The target is the DUF7344 domain-containing protein from Haloarcula sp. Atlit-7R.

Target sequence: MTNRSAFPELSDTEYHSLLSSKRRRATLVALADQEHPVDLTDLAVAVGAHETNTPASEVAVDDLVVLSLHHHHLPKMNDLGVLDYDPKTKRVR

Starting antibody Fv, numbered sequentially along each chain: VH: QVQLQQSGAELVRAGSSVKMSCKASGYTFTDSSMNWVKQRPGQGLEWIGYINSDTSITSYNEKFKGKTTLTVDRSSSTAYMQLRSLTSEDAAVYFCARGPEFTDDDQYPGLESWGQGTTLTVSS VL: DIQMTQTTSSLSASLGDRVTISCRASQDISNYVNWYQQKPDGTVKLLIYYTSNLQSGVPSRFSGSGSGTDYSLTISNLEHEDIATYFCQQYRSLPFTFGGGTKLEIK

Here is the predicted structure of the unmutated complex.
């Protein structure tokens, strides 16, 4: 579960911006349960599993989730300093 | 009035490379993606890839990944596509097309505006 | 890859007619379908996105429908400017793919 104290470096505006997206909330939950570094594809499966309330073993890779993470959500979360995403290697540290 | 002005027709020798341009106007270049599409005579349309104009992050159709490089020059609002190791299979019309960025609503609608196309002819 | 099939490659109709252009996906694409118009001069524009949403500036005589694997574009009250080739496109999965096109002629 994500709470305000987990992100003390963020302003209140940055904190609310981070959590305003359902996909970013699912991403934070998925990352908490994974060994780092996490591959983009594995993260996308975990996010899809969380969003559909389905076991990860039953979820296929959703390319639209991959694309939104790769091009939008992970870069934004990286810029906020809440994770380290390398778009060349496609790994979250 | 969104405009995508593509560079002129190219006649290029097999085995060499070519770099095409797509100059955008009428919108904020960094608020959109740029996509590239190939059309061979009688072959329909093939999606080549996508570049985020703000971040330069790319996604490619795997078929084109070793063939193409997508780049942008934000200062001139221009997108580029380089094709390498040209063969007769690369002879086609190539379009640039403005797509939206992904946003917090996680939608990816269509290719809203298209350039006029650049015709590539490959000589032996 | 998801194959998009437009089995009708050419279609002839009269001014004022209603025509329907079909597109079938090789698997369920969950309404992630766009439709494009390519005029004889080669210019391309987006008509419909996400199965049924009309793009801004497109006449209301264009409409889209479908679900699962079966999708269609309907053009009512055909006008001379509707002479074009029409392509469906799926964006459910990479690579994004287009149908082979349906050329519409006015007789």
């Amino acid at each position: 579960m994500t709470n305000r104290s987990a992100f003390p470096e963020l302003s209140d505006t940055e904190y609310h911006s981070l959590l305003s997206s359902k996909r970013r909330r699912a991403t934070l939950v998925a990352l908490a349960d994974q060994e780092h570094p996490v591959d983009l594809t594995d993260l996308a499966v975990a996010v899809g599993a969380h969003e559909t309330n389905t076991p990860a073993s039953e979820v296929a890779v959703d390319d639209l989730v991959v694309l939104s993470l790769h091009h939008h959500h992970l870069p934004k979360m990286n810029d906020l300093g809440v994770l380290d995403y390398d778009p060349k290697t496609k790994r979250v540290r | 009035q969104v405009q995508l002005q593509q560079s002129g027709a190219e006649l290029v020798r097999a085995g060499s490379s070519v770099k095409m341009s797509c100059k955008a106007s009428g919108y904020t270049f960094t608020d959109s993606s740029m996509n590239w599409v190939k059309q061979r005579p009688g072959q329909g349309l093939e999606w080549i890839g996508y570049i985020n104009s703000d971040t330069s992050i790319t996604s490619y159709n795997e078929k084109f990944k070793g063939k193409t490089t997508l780049t942008v020059d934000r200062s001139s609002s221009t997108a580029y596509m380089q094709l390498r190791s040209l063969t007769s299979e690369d002879a086609a019309v190539y379009f640039c097309a403005r797509g939206p960025e992904f946003t917090d609503d996680d939608q990816y609608p269509g290719l809203e505006s298209w350039g006029q196309g650049t015709t590539l002819t490959v000589s032996s | 890859d998801i194959q998009m099939t437009q089995t009708t490659s050419s279609l002839s109709a009269s001014l004022g007619d209603r025509v329907t252009i079909s597109c079938r996906a090789s698997q369920d694409i969950s309404n992630y379908v766009n439709w494009y118009q390519q005029k004889p001069d080669g210019t391309v524009k987006l008509l419909i996105y996400y199965t049924s949403n009309l793009q801004s500036g497109v006449p209301s005589r264009f409409s889209g429908s479908g679900s699962g694997t079966d999708y269609s574009l309907t053009i009512s009250n055909l006008e001379h400017e509707d002479i074009a080739t029409y392509f469906c496109q799926q964006y459910r999965s990479l690579p994004f793919t287009f149908g082979g096109g349906t050329k519409l002629e006015i007789k």

Every structure and binding outcome described here is a computational prediction, not a measurement.

## Mutant 1

With H:F102Y, the modelled interface improves. (H: and L: mark the antibody's heavy and light chains; unprefixed residues are the target's.) In CDR-H3, the phenylalanine lies against L67, S68 and H72, and its backbone hydrogen-bonds to H72. Tyrosine keeps that bond but shifts its packing from H72 to H71. A ring with a polar tip may better suit this histidine-rich helix, although no new hydrogen bond appears. This mutant becomes the running best.

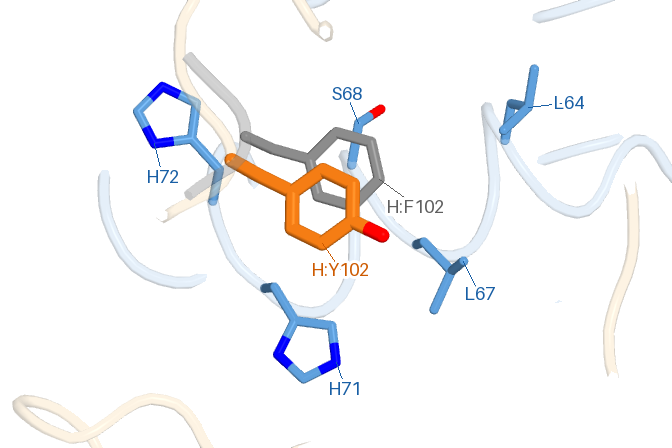
H:F102Y beside target L67, S68, H71 and H72, with the old side chain gray, the new one orange and the target's residues blue. These views use one predicted model apiece and draw its polar contacts as dashes; the discussion ignores those that don't recur across predictions.

## Mutant 2

L:Y91G + L:R92K + L:S93A + L:L94Y ranks far worse than the running best. In the unchanged CDR-L3, L:R92 forms a salt bridge with D62, while L:L94 rests against D63 and L67. Lysine keeps the charge with less reach, and tyrosine may crowd the leucine's site. The mutant cannot be placed reliably, so these explanations are conjecture.

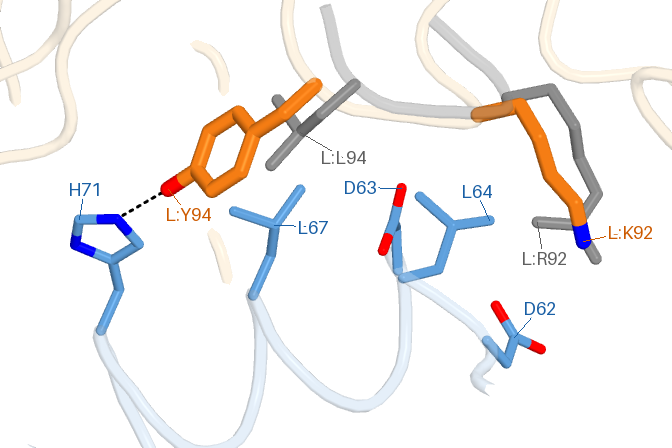
L:L94Y and L:R92K with target D62, D63, L64 and L67.

## Mutant 3

Predicted affinity is far lower for H:D104E + H:D106Y + L:Y91P + L:L94G. The two CDR-H3 aspartates pair with R24 and R23 and hydrogen-bond to H72 and H73, respectively; neither replacement holds a lasting contact. Since glutamate is also negative, side-chain length seems to matter alongside charge. Glycine at L:94 keeps the backbone bond to D63 but gives up the leucine's packing, which may add to the loss.

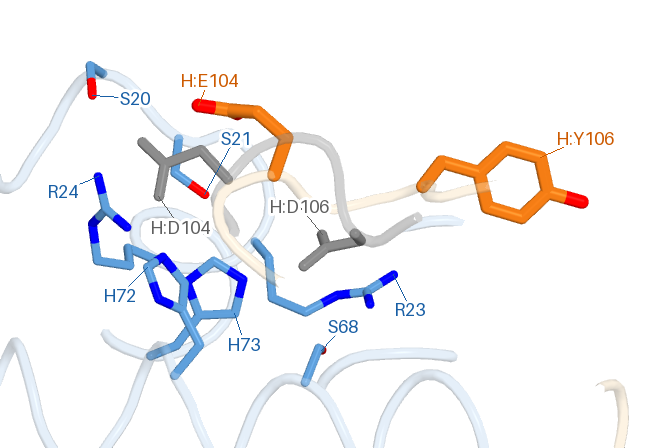
H:D104E and H:D106Y with target R23, R24, H72 and H73.

## Mutant 4

H:I57N + H:S59G + H:D104E + L:Y91I is expected to be a much weaker binder. In the running best, H:I57 of CDR-H2 nestles among H70, H71, P75 and P87, and H:S59 hydrogen-bonds to H71. Asparagine is probably too polar for the proline rings, and glycine has no hydroxyl to offer. No dependable binding mode emerges to test either idea.

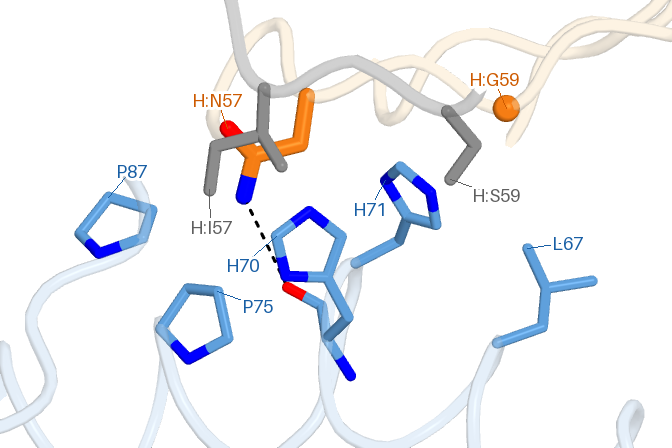
H:I57N and H:S59G with target H70, H71, P75 and P87.

## Mutant 5

The combination H:I57Y + H:Y102F + H:D106T + L:L94F ranks far worse. It reverses the earlier tyrosine gain, removes the charge facing R23 and swaps two aliphatic contact residues for larger rings. Crowding and a lost salt bridge are plausible causes, though the mutant's position on the target is uncertain.

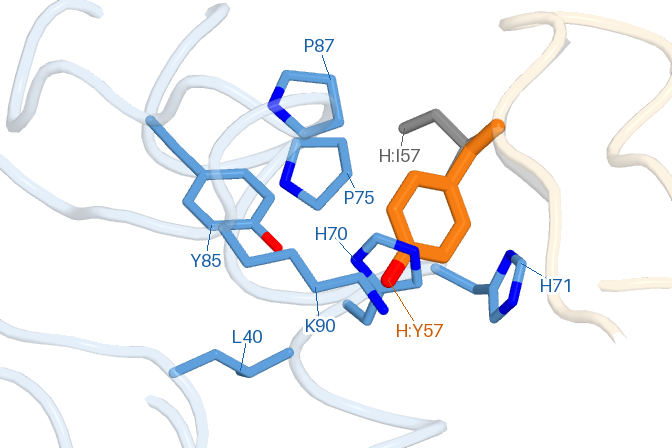
H:I57Y, overlaid on the earlier design's pose, with target H70, H71, P75 and P87.

## Mutant 6

H:I57W + H:D104L + H:D106N + L:Y32W is expected to reduce affinity sharply. Leucine and asparagine cannot form the aspartates' salt bridges to R24 and R23. The tryptophans add bulk at H:57 and in CDR-L1, where L:Y32 meets L64. With no trustworthy model of the complex, the effects of charge and size remain entangled.

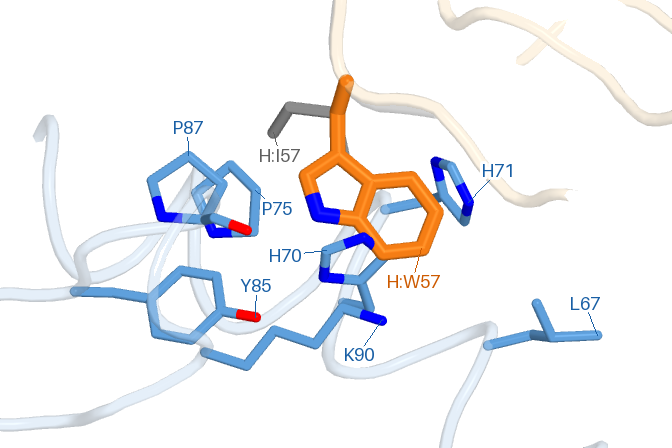
H:I57W, superimposed on the earlier design's pose, with target H70, H71, P75 and P87.

## Mutant 7

The modelled interface deteriorates with H:T58R. This CDR-H2 residue hydrogen-bonds to H70 through its backbone, and arginine does the same without adding a contact. Small packing shifts in CDR-H3 do not explain the decline. Possibly the β-branched threonine supports the local backbone better.

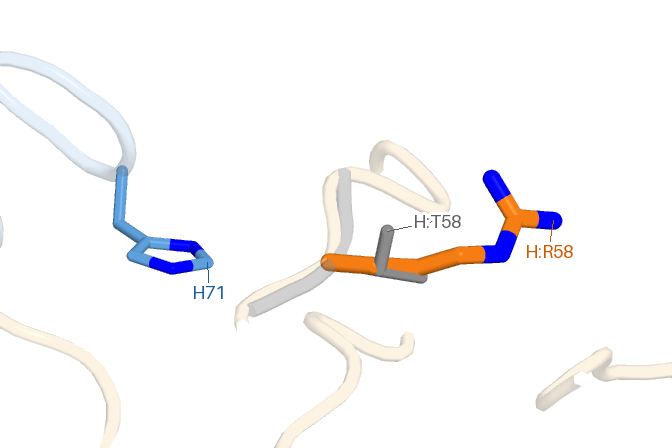
H:T58R near target H71.

## Mutant 8

H:S53P leaves predicted affinity essentially unchanged. Neither residue at this CDR-H2 position engages the target steadily. Nearby, H:N52 and H:I57 gain hydrogen bonds to H71, while H:Y102 loses contacts with L67, S68 and H72. Gains and losses may cancel, and the change is not kept.

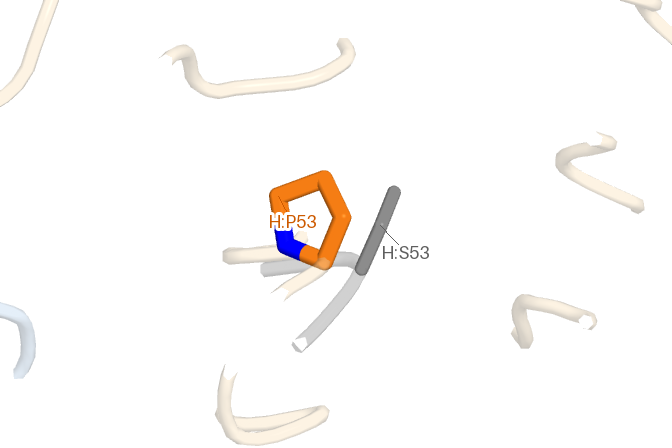
H:S53P, with no target residue close enough to draw.

## Mutant 9

A far weaker binder is expected from H:T58H + H:Y102A + H:D104Q + H:D106S. CDR-H3 loses both the ring that covers L67, S68 and H71 and the charges that pair with R23 and R24. The prediction settles on no clear binding mode, consistent with those side chains anchoring the loop.

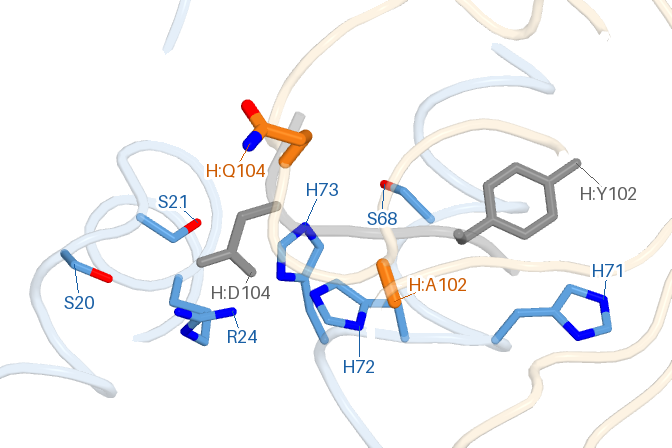
H:D104Q and H:Y102A with target R24, S68, H71 and H72.

## Mutant 10

For H:N52S + H:S59K + H:D104T + L:F96R, predicted affinity is much lower. L:F96 in CDR-L3 gives L67 a hydrophobic partner, a role for which arginine seems poorly suited. The serine that bonds to H71 and the aspartate that pairs with R24 also disappear. The model is too uncertain to show what the replacements do.

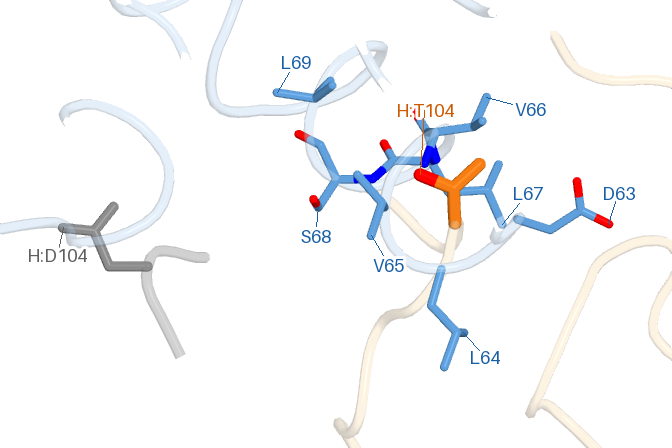
H:D104T, overlaid on the earlier design's pose, with target residues D63 to L69.

## Mutant 11

H:N52Y ranks far worse. In the running best, this CDR-H2 asparagine only grazes H71, yet tyrosine leaves the antibody without a reliable placement. The likely reading is that space is tight: a residue can make little contact and still have no room to grow.

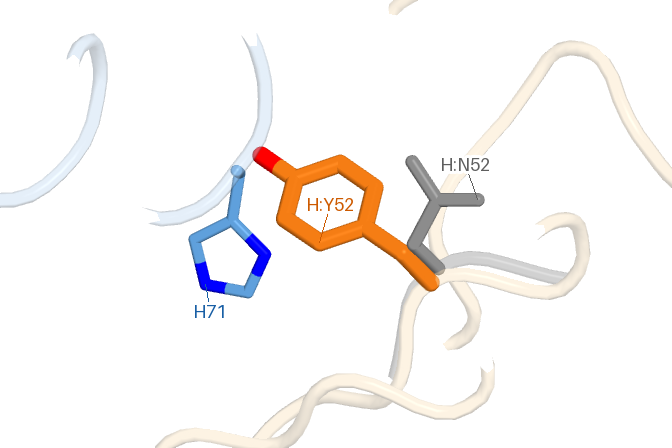
H:N52Y, superimposed on the earlier design's pose, near target H71.

## Mutant 12

H:S33G + H:D54G + H:T103G + H:P109V is expected to enhance affinity. Of these positions, spread over the three heavy-chain CDRs, only H:103 brushes the target, at H72 and H73, both before and after. Elsewhere, H:N52 gains a hydrogen bond to the H71 backbone, H:D106 moves its packing from S68 to R23, and H:Y102 leaves S68. Adding glycines and removing a proline may let the loops settle more comfortably, but no single change can be credited. All four enter the running best.

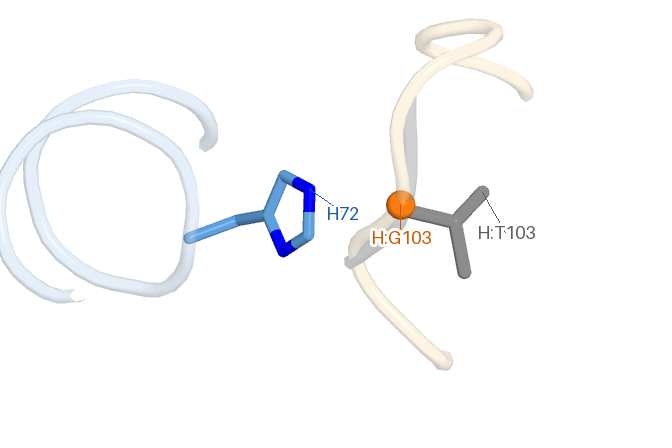
H:T103G near target H72.

## Mutant 13

With H:E101P, the design ranks about the same as the new running best. Neither glutamate nor proline makes a persistent target contact from this CDR-H3 position. The bond from H:N52 to H71 disappears at no evident cost, suggesting that it is not decisive. The glutamate stays.

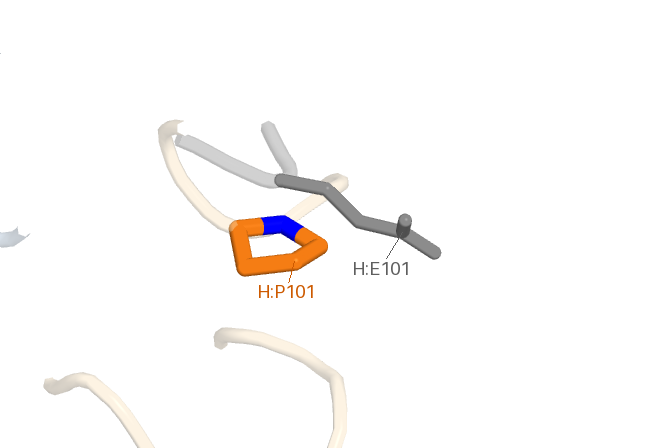
H:E101P, with no target residue within drawing distance.

## Mutant 14

Predicted affinity holds roughly level with H:Y108F. The CDR-H3 tyrosine leans on L64 and hydrogen-bonds to its backbone, whereas phenylalanine keeps neither contact. These interactions apparently add little, perhaps because the hydroxyl bonds equally well to water. The running best retains tyrosine.

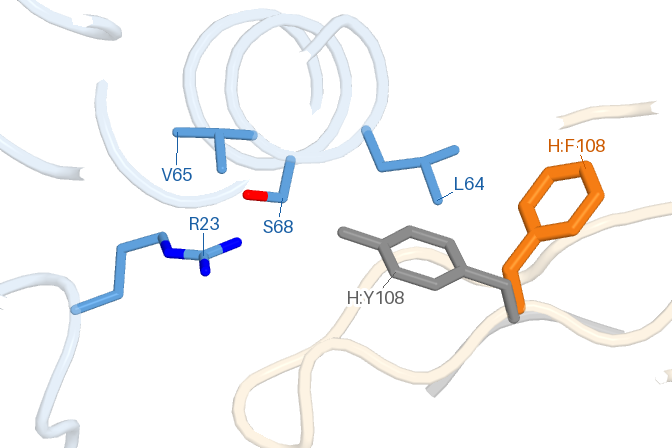
H:Y108F with target R23, L64, V65 and S68.

## Mutant 15

The modelled interface deteriorates markedly with H:G33S + H:Y102F + H:G103T + L:F96Y. Phenylalanine at H:102 touches H71 and H72 but lacks the tyrosine's L67 contact and backbone bond to H72. L:Y96 still meets L67. Three changes restore starting residues, so undoing earlier gains is a reasonable explanation, although the added hydroxyl at L:96 may also contribute.

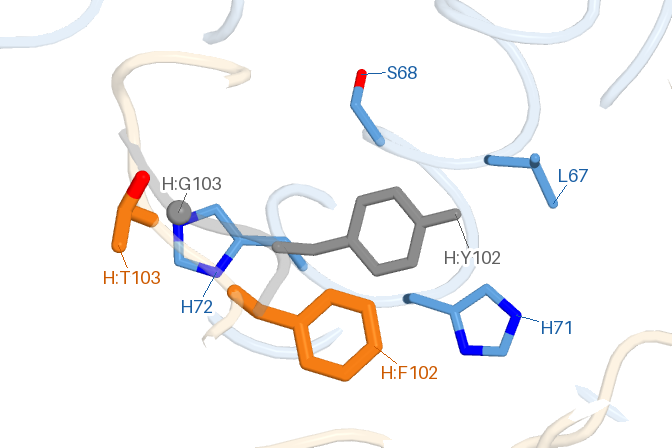
H:Y102F and H:G103T with target L67, S68, H71 and H72.

## Mutant 16

H:I57V + H:S59N + H:Y102T + H:Y108F is expected to reduce affinity greatly. Because H:Y108F alone is neutral, suspicion falls on the other three changes, all at residues contacting H71. Valine offers less packing surface, asparagine alters hydrogen-bond geometry, and threonine removes a ring. The new contacts cannot be modelled with confidence.

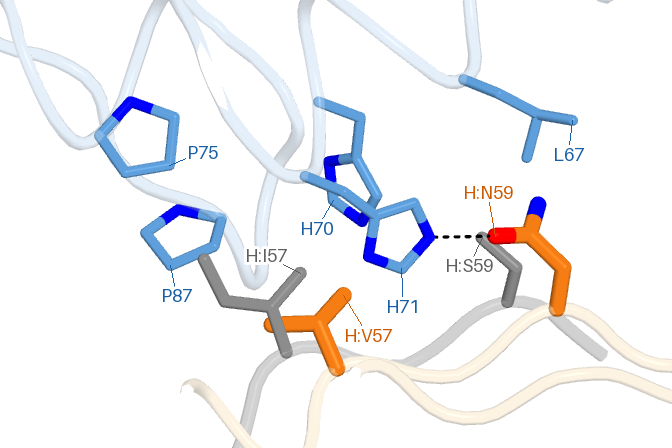
H:I57V and H:S59N with target H70, H71, P75 and P87.

## Mutant 17

With H:Y50F + H:T58R + L:Y32F + L:R92H, the design ranks far worse. Both phenylalanines preserve the tyrosines' packing, H:50 against H71 and L:32 against L64. Histidine at L:92, however, loses the D62 salt bridge, and H:T58R, already unfavorable alone, here loses the backbone bond to H70. Backbone bonds from H:Y102 and H:D104 to H72 also vanish, so lost polar contacts probably account for the decline.

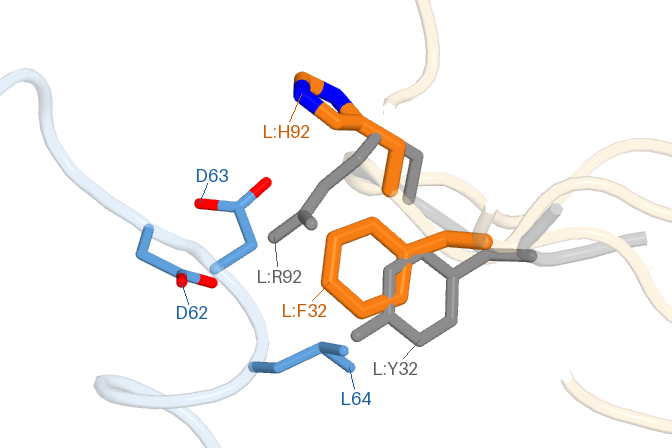
L:R92H and L:Y32F with target D62, D63 and L64.

## What the target asks of a binder

The best design overall is mutant 12, carrying H:S33G + H:D54G + H:F102Y + H:T103G + H:P109V. It ranks far better than the starting antibody, and its interface is predicted with confidence.

Final sequence: VH: QVQLQQSGAELVRAGSSVKMSCKASGYTFTDSGMNWVKQRPGQGLEWIGYINSGTSITSYNEKFKGKTTLTVDRSSSTAYMQLRSLTSEDAAVYFCARGPEYGDDDQYVGLESWGQGTTLTVSS VL: DIQMTQTTSSLSASLGDRVTISCRASQDISNYVNWYQQKPDGTVKLLIYYTSNLQSGVPSRFSGSGSGTDYSLTISNLEHEDIATYFCQQYRSLPFTFGGGTKLEIK

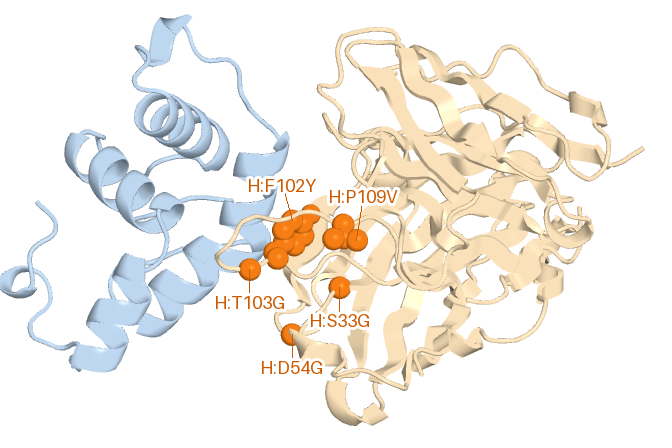
The final complex, with the target pale blue, the binder pale orange and side chains that differ from the start as orange spheres.

The predictions favor a binder that covers the target's helical stretch from L64 to H73 and pairs with the charges around it. At the center, they prefer tyrosine to phenylalanine at H:102. Around H71 and the neighboring prolines, they favor an aromatic H:Y50, a branched hydrophobic H:I57, and small polar side chains at H:52 and H:59. L:Y32, L:L94 and L:F96 supply nonpolar surface for L64 and L67.

The favored charge pattern places aspartates at H:104 and H:106, opposite R24 and R23, and arginine at L:92, opposite D62. Support for these charges, as for most of the packing residues, comes from modelled contacts and combined changes, so their individual weights are unknown. Likewise, the glycines at H:33, H:54 and H:103 and the valine at H:109 are favored only as a set.

The predictions argue against tyrosine at H:52, arginine at H:58, and combinations that remove salt bridges or reshape several contact residues at once. They are more tolerant of changes at heavy-chain loop positions with little direct contact.